# A nanobody against the strands of WtpC

The surface we set before us was a patch of β-strands, with a little helix and loop alongside, where hydrophobic side chains lay among charged ones. It belonged to WtpC, the molybdate/tungstate import ATP-binding protein from Methanocorpusculaceae, and our binder was a nanobody. Every structure and binding change here was computed from modelled interfaces, and none was measured.

The target: MIEVTDLRHGVLSIPALSIPPGLTVVSGKNGAGKTTLLKICSGITLPDSGSVSIDGLSPRLQNVGYVSEFPDRHLLFPIVFEEIASSLRFAKIPQAKIEENVLQTAEEAGITHLLDRECRTLSGGEKMLVGITAAIVHDPVLLVLDEPDSHLDPETVEDLRSFIASRNISYVMWSSHSFSLRQKADFEVRL

The starting nanobody: QVQLQESGGGLVQSGGSLRLSCAASRNLNILYEFGWYRQAPGNQRELVASISSGGTIYYVDSVKGRFTISRDIAENTVYLQMNSLNPEDTAVYYCKGEENTTPLELAYWGKGTQVTVSS

Backbone model:
């Protein structure tokens, strides 16, 4: 369980929230605090007060993948292969295993053809897919997606949801206004 | 932290009956709204029947008089009695529970149970 306890941050105030394993869709009006909640649950932002735990541990002690609405802010490396490989290099995984994992994950995500491309040459949708692939390659306990579907067509969103589901990630938090995505959720939170 | 589990689906002949059950892992009293939904392949998921905490019941027109929603608080279970089934009722049936906590609206979904009606 992801446990949110007495959380306060700016206008966001959540006395208690328990998020089960599986797909959680987060919805609400712009400015309602969706991005703030996602960043706090991922450990990127410390709340003003209260706490979050992921299976009893601080988010900062967990392997978390975070994909913002604006992929340009997360693409730090010139070449797509290196962008995806970055989380594996931080985990000090041997180079041969890094290459194997990146190729396999890119194939599953349908972006093998992008691996040799420069990130700056990608479309917004392609940048989003690269960012998601980079967040998934190290099999996080929590994957957070902040409005990824704003850059993707509906068919690509469904292919991505199916791919993410096949990875057996313990927790997926996906902010979206999509009616069809909400109906495939295990849990919904509306701010 | 409510978990919902559907059961009672299966294969049935046209004109037959099934009773779906949705067991809740915690006290149903925390849920203000409970609904049965169904999804046929290629379609959006649609509401079939709902029951509020105040006892208000809704049915979609296509199931009125054939389906009955009920709940047993003591057993933490919501039921859908489906009579006079026809092939158009073939779908995966999901239960949904809703909880309002200030400032949040929460929804819990079951995993679904397949209902198949043969002619």
């Amino acid at each position: 369980m992801i446990e949110v306890t007495d959380l306060r941050h700016g206008v966001l105030s959540i006395p208690a929230l328990s998020i089960p394993p599986g797909l959680t869709v987060v919805s609400g009006k712009n400015g309602a605090g969706k991005t703030t909640l996602l960043k706090i649950c991922s450990g990127i932002t410390l709340p003003d007060s209260g706490s979050v735990s992921i299976d009893g541990l601080s988010p900062r002690l967990q392997n978390v993948g975070y994909v913002s609405e604006f992929p340009d802010r997360h693409l730090l490396f010139p070449i797509v292969f290196e962008e995806i490989a970055s989380s594996l290099r931080f985990a000090k995984i041997p180079q041969a295993k890094i290459e194997e994992n990146v190729l396999q994950t890119a194939e599953e995500a349908g972006i093998t053809h992008l691996l040799d491309r420069e990130c700056r040459t990608l479309s917004g949708g392609e940048k989003m897919l690269v960012g998601i692939t980079a967040a998934i390659v190290h099999d996080p306990v929590l994957l957070v997606l902040d409005e990824p579907d704003s850059h993707l067509d509906p068919e690509t969103v469904e292919d991505l949801r199916s791919f993410i589901a096949s990875r057996n990630i313990s927790y997926v938090m996906w902010s979206s206004h999509s009616f069809s995505l909400r109906q495939k959720a295990d849990f919904e939170v509306r701010l | 932290q409510v978990q919902l589990q559907e059961s009672g689906g299966g294969l049935v002949q046209s004109g037959g009956s099934l009773r779906l059950s949705c067991a809740a892992s915690r006290n149903l009293n925390i849920l203000y709204e409970f609904g049965w939904y169904r999804q046929a392949p290629g379609n959006q998921r649609e509401l079939v029947a709902s029951i509020s905490s105040g006892g208000t019941i809704y049915y979609v027109d296509s199931v009125k008089g054939r389906f009955t929603i009920s709940r047993d608080i003591a057993e933490n279970t919501v039921y859908l009695q489906m009579n006079s089934l026809n092939p158009e009722d073939t779908a995966v049936y999901y239960c949904k529970g809703e909880e309002n906590t200030t400032p949040l609206e929460l929804a819990y979904w079951g995993k679904g149970t397949q209902v198949t009606v043969s002619s």

I numbered each chain sequentially, without an antibody scheme. At the start, the binder's E105 and A107 in CDR3, and W109 just beyond it, paired backbone to backbone with the target's R190, E188 and D186, like an added strand. The binder's L104, L106 and Y108 covered the target's hydrophobic I14, L17, F187, V189 and L191.

## K96→T/E105→Q

The K96→T/E105→Q change seemed to hurt predicted binding. In CDR3, K96 had grazed the target's E188, while E105 had lain against the target's R190. Each swap removed a charge near an opposite one, a plausible cost, though the variant could not be placed reliably.

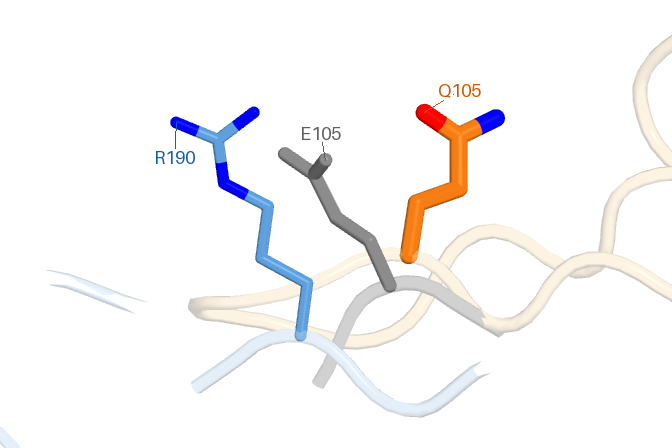
E105→Q on the earlier pose near the target's R190, with the old side chain gray, the new one orange and the target blue. These views use one predicted model apiece and draw its polar contacts as dashes; the text goes by what most predictions agree on, which may be fewer bonds.

## L104→Y/Y108→L

The L104→Y/Y108→L variant, set against the starting design, was a weaker predicted binder. L104 had nestled among the target's I14, L17, V189 and L191, and Y108 against its F187. No dependable pose emerged, so I could only suspect that the patch was sensitive to shape.

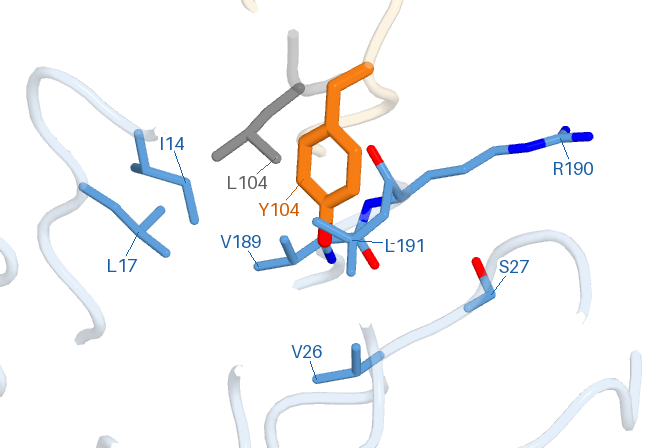
L104→Y on the earlier pose, among the target's I14, L17, V189 and L191.

## P103→R/Y108→H

With P103→R/Y108→H, computed binding came out weaker than for the starting design. P103 had only skimmed the target around S13 and P15. Histidine at 108, smaller and more polar than tyrosine, may have covered the target's F187 less well, but the binder's placement was uncertain.

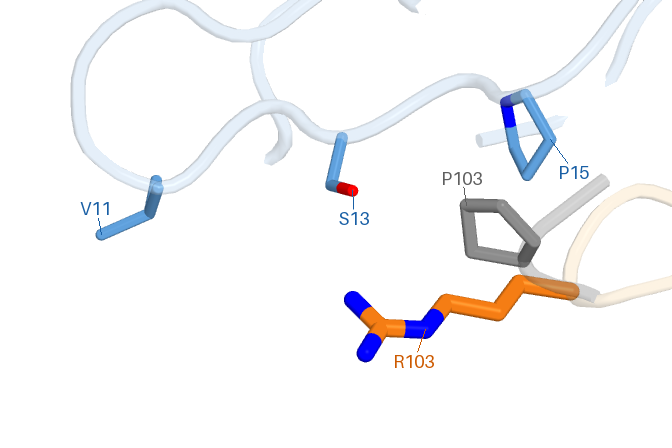
P103→R on the earlier pose, near the target's V11, S13 and P15.

## T102→P/A107→G

The T102→P/A107→G change seemed to help predicted binding, and this became the best design so far. Position 102 still brushed the target's P15. G107 kept the backbone hydrogen bond to the target's E188 while giving up alanine's packing there. Perhaps proline steadied CDR3, or glycine relieved crowding; the design did not separate the two.

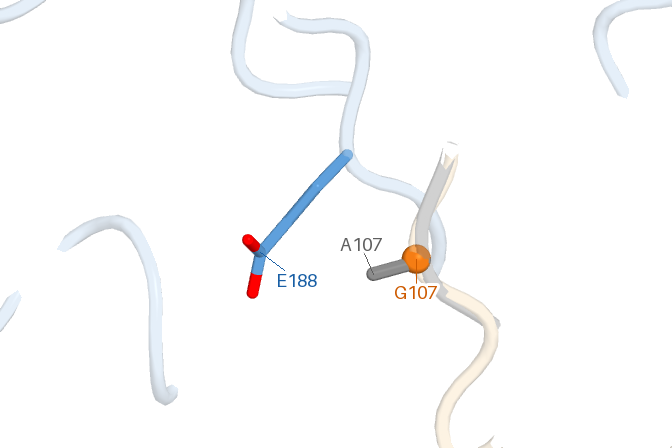
A107→G beside the target's E188.

## L106→Y/G107→A/Y108→I

Set against the best design so far, L106→Y/G107→A/Y108→I was a far weaker binder in the model, with no trustworthy pose. L106 had fitted against the target's L17, F187 and V189, where tyrosine may have been too bulky. The variant also restored the methyl at 107 and removed the ring at 108, so the blame could have been shared.

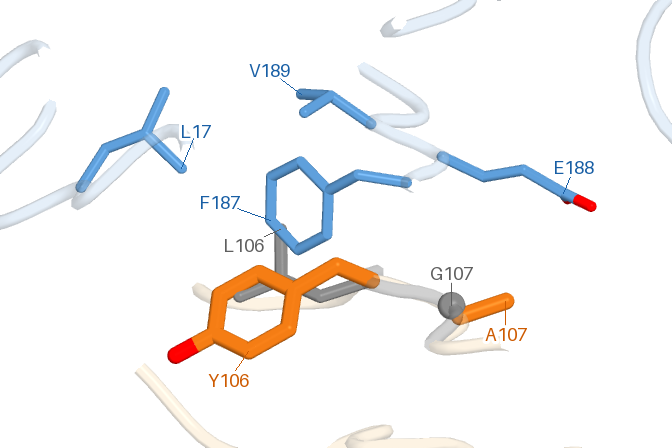
L106→Y/G107→A on the earlier pose, with the target's L17, F187, E188 and V189.

## L31→F/Y58→K/T101→Q/P103→N

With L31→F/Y58→K/T101→Q/P103→N, predicted binding came out stronger, and all four swaps were carried forward. Where P103 had rested on the target's S13, the amide of N103 hydrogen-bonded to that residue's backbone, a possible source of the gain. Q101 just reached the target's A16 and P102 settled onto its P15, although L104 lost the target's L17 and V189. Positions 31 and 58, in CDR1 and CDR2, made no lasting contact.

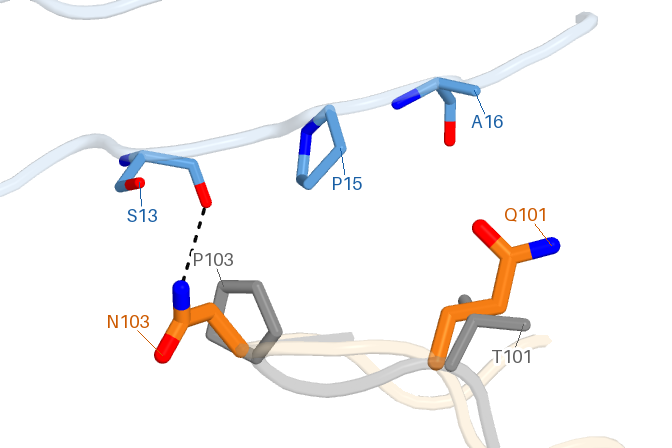
P103→N/T101→Q near the target's S13, P15 and A16.

## E33→N/F34→S/I57→T

The E33→N/F34→S/I57→T change seemed to do nothing to predicted binding, and it was dropped. That fitted their location, since these CDR1 and CDR2 positions had no steady hold on the target before or after.

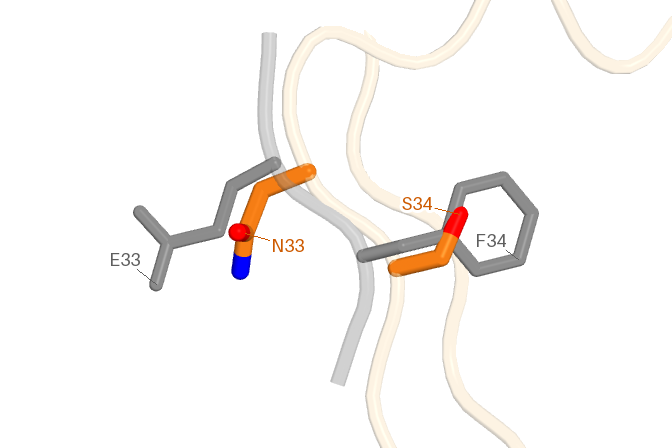
E33→N/F34→S, with no target residue close enough to draw.

## L28→I/Y32→F/T56→S

The L28→I/Y32→F/T56→S variant was a stronger predicted binder than the best design so far, and replaced it. None of these conservative CDR1 and CDR2 swaps engaged the target steadily. The binder's K96 came close to the target's R190, but like charges repel, so the contacts did not explain the gain.

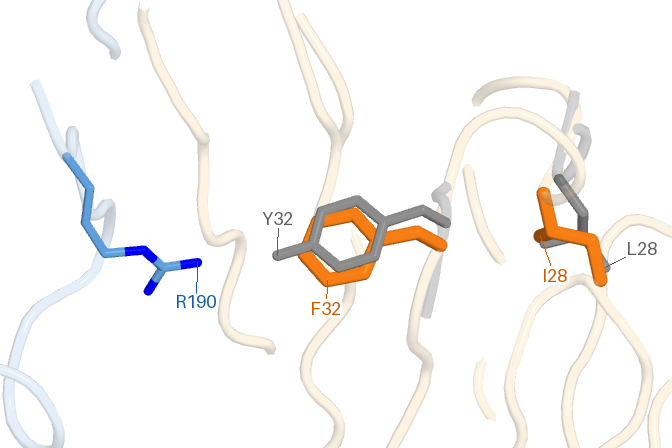
Y32→F/L28→I with the target's R190.

## E98→H/P102→Q/L104→Y/L106→A

With E98→H/P102→Q/L104→Y/L106→A, modelled binding came out far weaker. E98, in CDR3, had by now formed a salt bridge with the target's R190, and histidine lost it. A106 kept the target's F187 but no longer reached L17 or V189. Q102 still lay on the target's P15, and Y104 even added packing on the target's L17 and V189 and a hydrogen bond to its A16 backbone. Apparently those additions could not repay the losses.

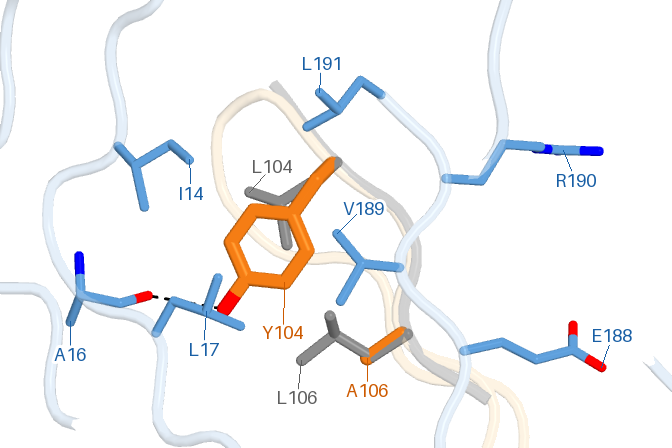
L104→Y/L106→A among the target's I14, A16, L17, V189 and L191.

## N29→S/Q101→E/P102→N/N103→G

The N29→S/Q101→E/P102→N/N103→G change seemed to leave computed binding about where it was, and was not kept. N102 stayed on the target's P15 and gained a hydrogen bond to its A16 backbone. Meanwhile, G103 lost the bond to the target's S13, and E105 lost a salt bridge it had acquired with the target's R190. Neither S29 nor E101 held a contact. Gains and losses may have cancelled.

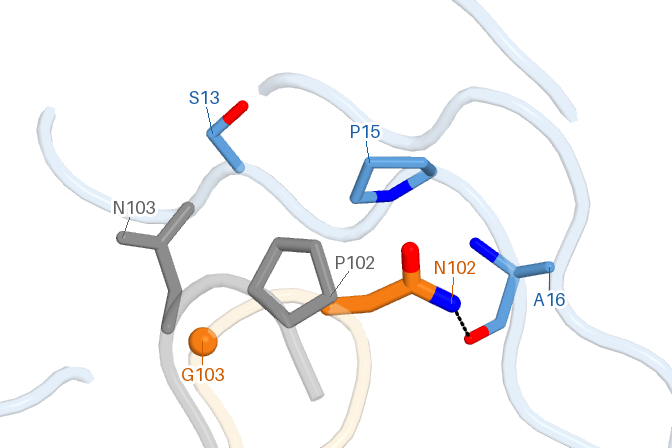
P102→N/N103→G near the target's S13, P15 and A16.

## Q101→Y/E105→L/L106→K/Y108→H

Against the best design so far, Q101→Y/E105→L/L106→K/Y108→H was a far weaker predicted binder. Without a reliable pose, I turned to chemistry: L105 could not form a salt bridge with the target's R190, and K106 would have brought a charge onto the target's hydrophobic L17, F187 and V189.

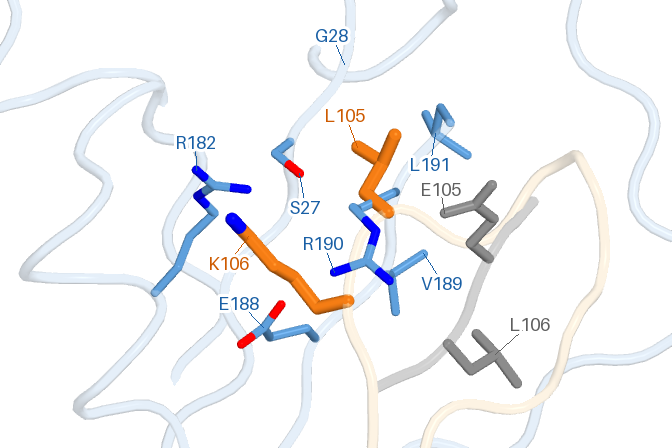
L106→K/E105→L on the earlier pose, near the target's E188, V189, R190 and L191.

## K96→N/L104→Y/L106→W

With K96→N/L104→Y/L106→W, predicted binding came out far weaker, and the model found no convincing placement. K96 had been forming a salt bridge with the target's E188, which neutral asparagine could not replace. Large rings in place of both leucines may also have overfilled the hydrophobic patch.

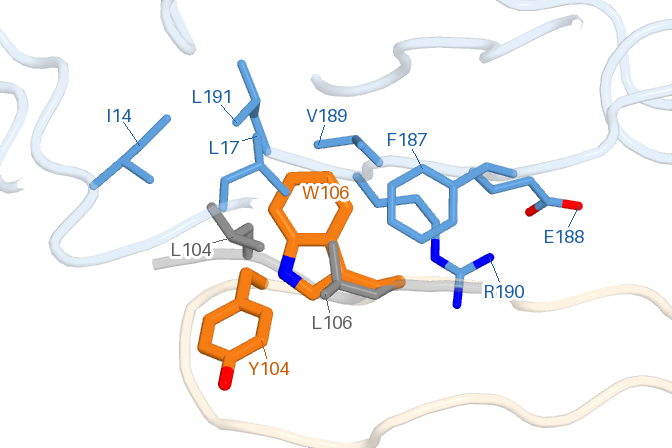
L106→W/L104→Y on the earlier pose, among the target's I14, L17, F187, V189 and L191.

## E105→K/L106→N/Y108→F

The E105→K/L106→N/Y108→F change seemed to hurt modelled binding badly, and left the pose unresolved. K105 would have faced a like charge in the target's R190, and polar N106 would have met a greasy surface. Both looked likelier causes than the lost hydroxyl at 108, though none was tested alone.

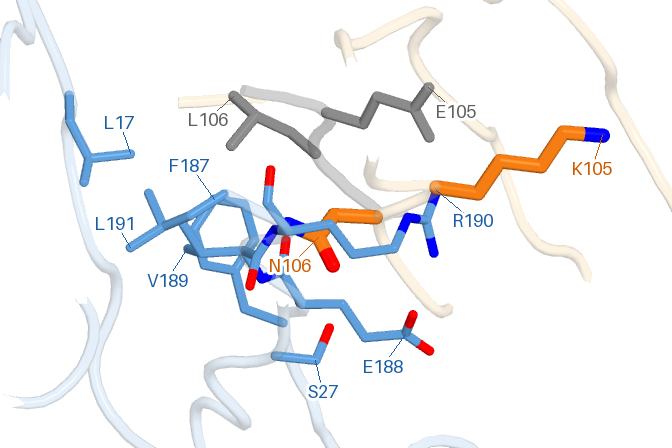
L106→N/E105→K on the earlier pose, with the target's L17, F187, V189 and R190.

## F32→T/G107→Y

The F32→T/G107→Y variant was a weaker predicted binder than the best design so far. Y107 kept the backbone bond to the target's E188, leaned on E188 and R190, and hydrogen-bonded to the latter. The framework's Q44 also met the target's F179. Yet K96 lost its salt bridge to the target's E188, and P102 left the target's P15, so the ring may have displaced more useful contacts. Position 32 still made no steady contact.

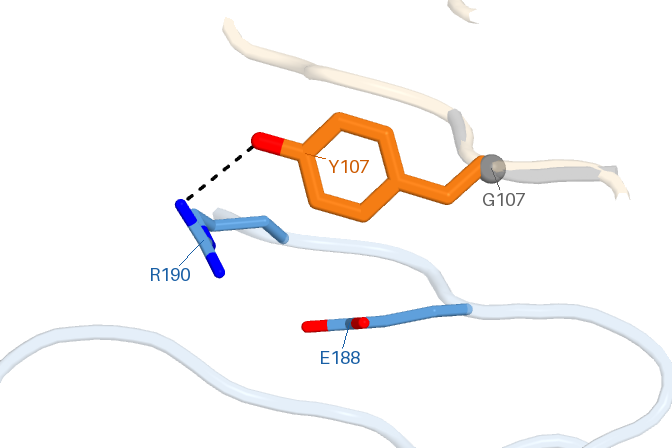
G107→Y beside the target's E188 and R190.

## F34→S/N100→R

With F34→S/N100→R, computed binding came out stronger, and both swaps were kept. Neither position, in CDR1 and CDR3 respectively, touched the target consistently before or after, so the contacts offered no explanation. F34→S had appeared earlier in a neutral design, but with different partners, so I could not simply credit the arginine.

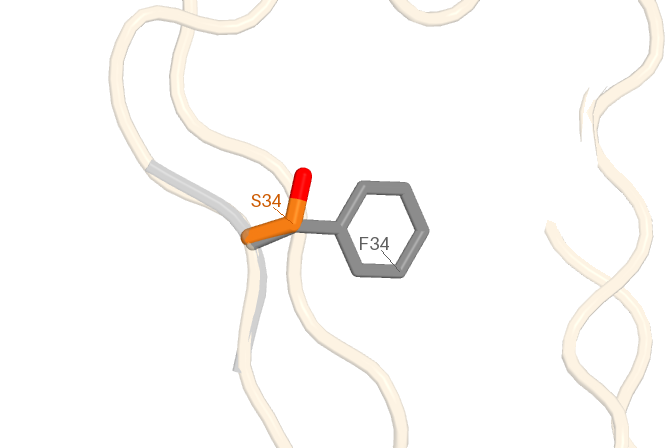
F34→S, with no target residue near enough to show.

## E98→Y/G107→I

The E98→Y/G107→I change seemed to hurt predicted binding severely. Y98 merely grazed the target's R190, where glutamate had made a salt bridge. I107 kept its backbone bond and added packing on the target's E188 and R190, but the binder's K96 and W109 lost their bonds to E188, and L104 slipped off the target's L191. Added bulk again appeared a poor trade for charge pairing.

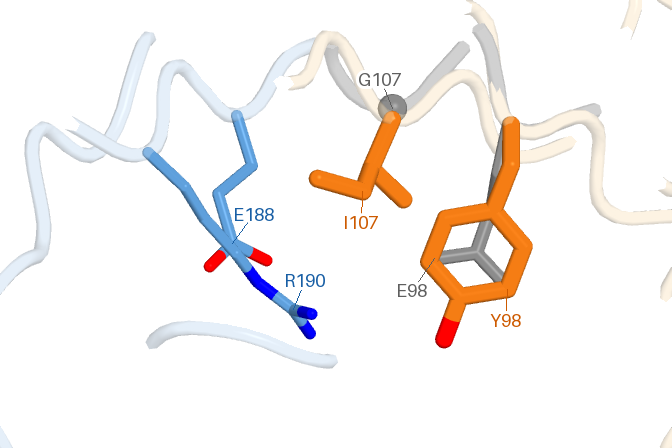
G107→I/E98→Y beside the target's E188 and R190.

## The swaps carried forward

The best design overall carried L28→I/L31→F/Y32→F/F34→S/T56→S/Y58→K/N100→R/T101→Q/T102→P/P103→N/A107→G. It was predicted to bind far better than the start, with moderate confidence in its interface.

Its sequence: QVQLQESGGGLVQSGGSLRLSCAASRNINIFFESGWYRQAPGNQRELVASISSGGSIKYVDSVKGRFTISRDIAENTVYLQMNSLNPEDTAVYYCKGEERQPNLELGYWGKGTQVTVSS

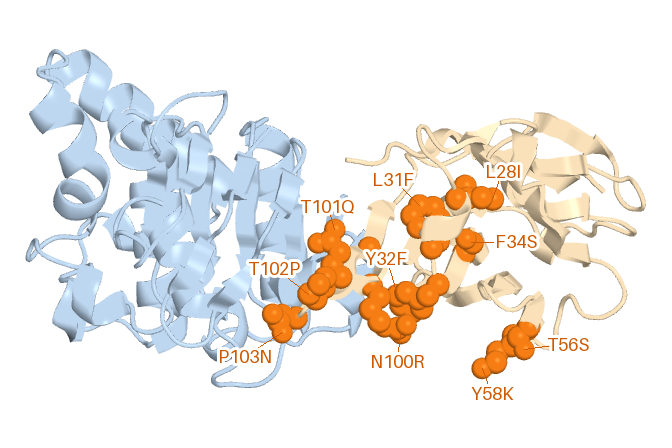
The final complex, with the target pale blue, the binder pale orange and side chains that differ from the start as orange spheres.

So what did this target want? The predictions favored backbone pairing from binder positions 105, 107 and 109 to the target's R190, E188 and D186, with L104, L106 and Y108 covering the hydrophobic patch. Every design that replaced L106, whether with something smaller, larger, polar or charged, fared far worse, though always alongside other swaps.

They also favored complementary charges: E98 and E105 for the target's R190, K96 for its E188, and K111 for its D186. Around the edges, the best design had a hydrogen-bond donor at 103 for the target's S13, R45 on the target's Q183, and Q1 on its M1 and S18.

With the same caution about combined swaps, the predictions argued against removing the charges at 96, 98 or 105, putting tyrosine at 104, or replacing Y108. At 107 they favored glycine, since bulkier side chains there added contacts of their own while the design as a whole lost ground.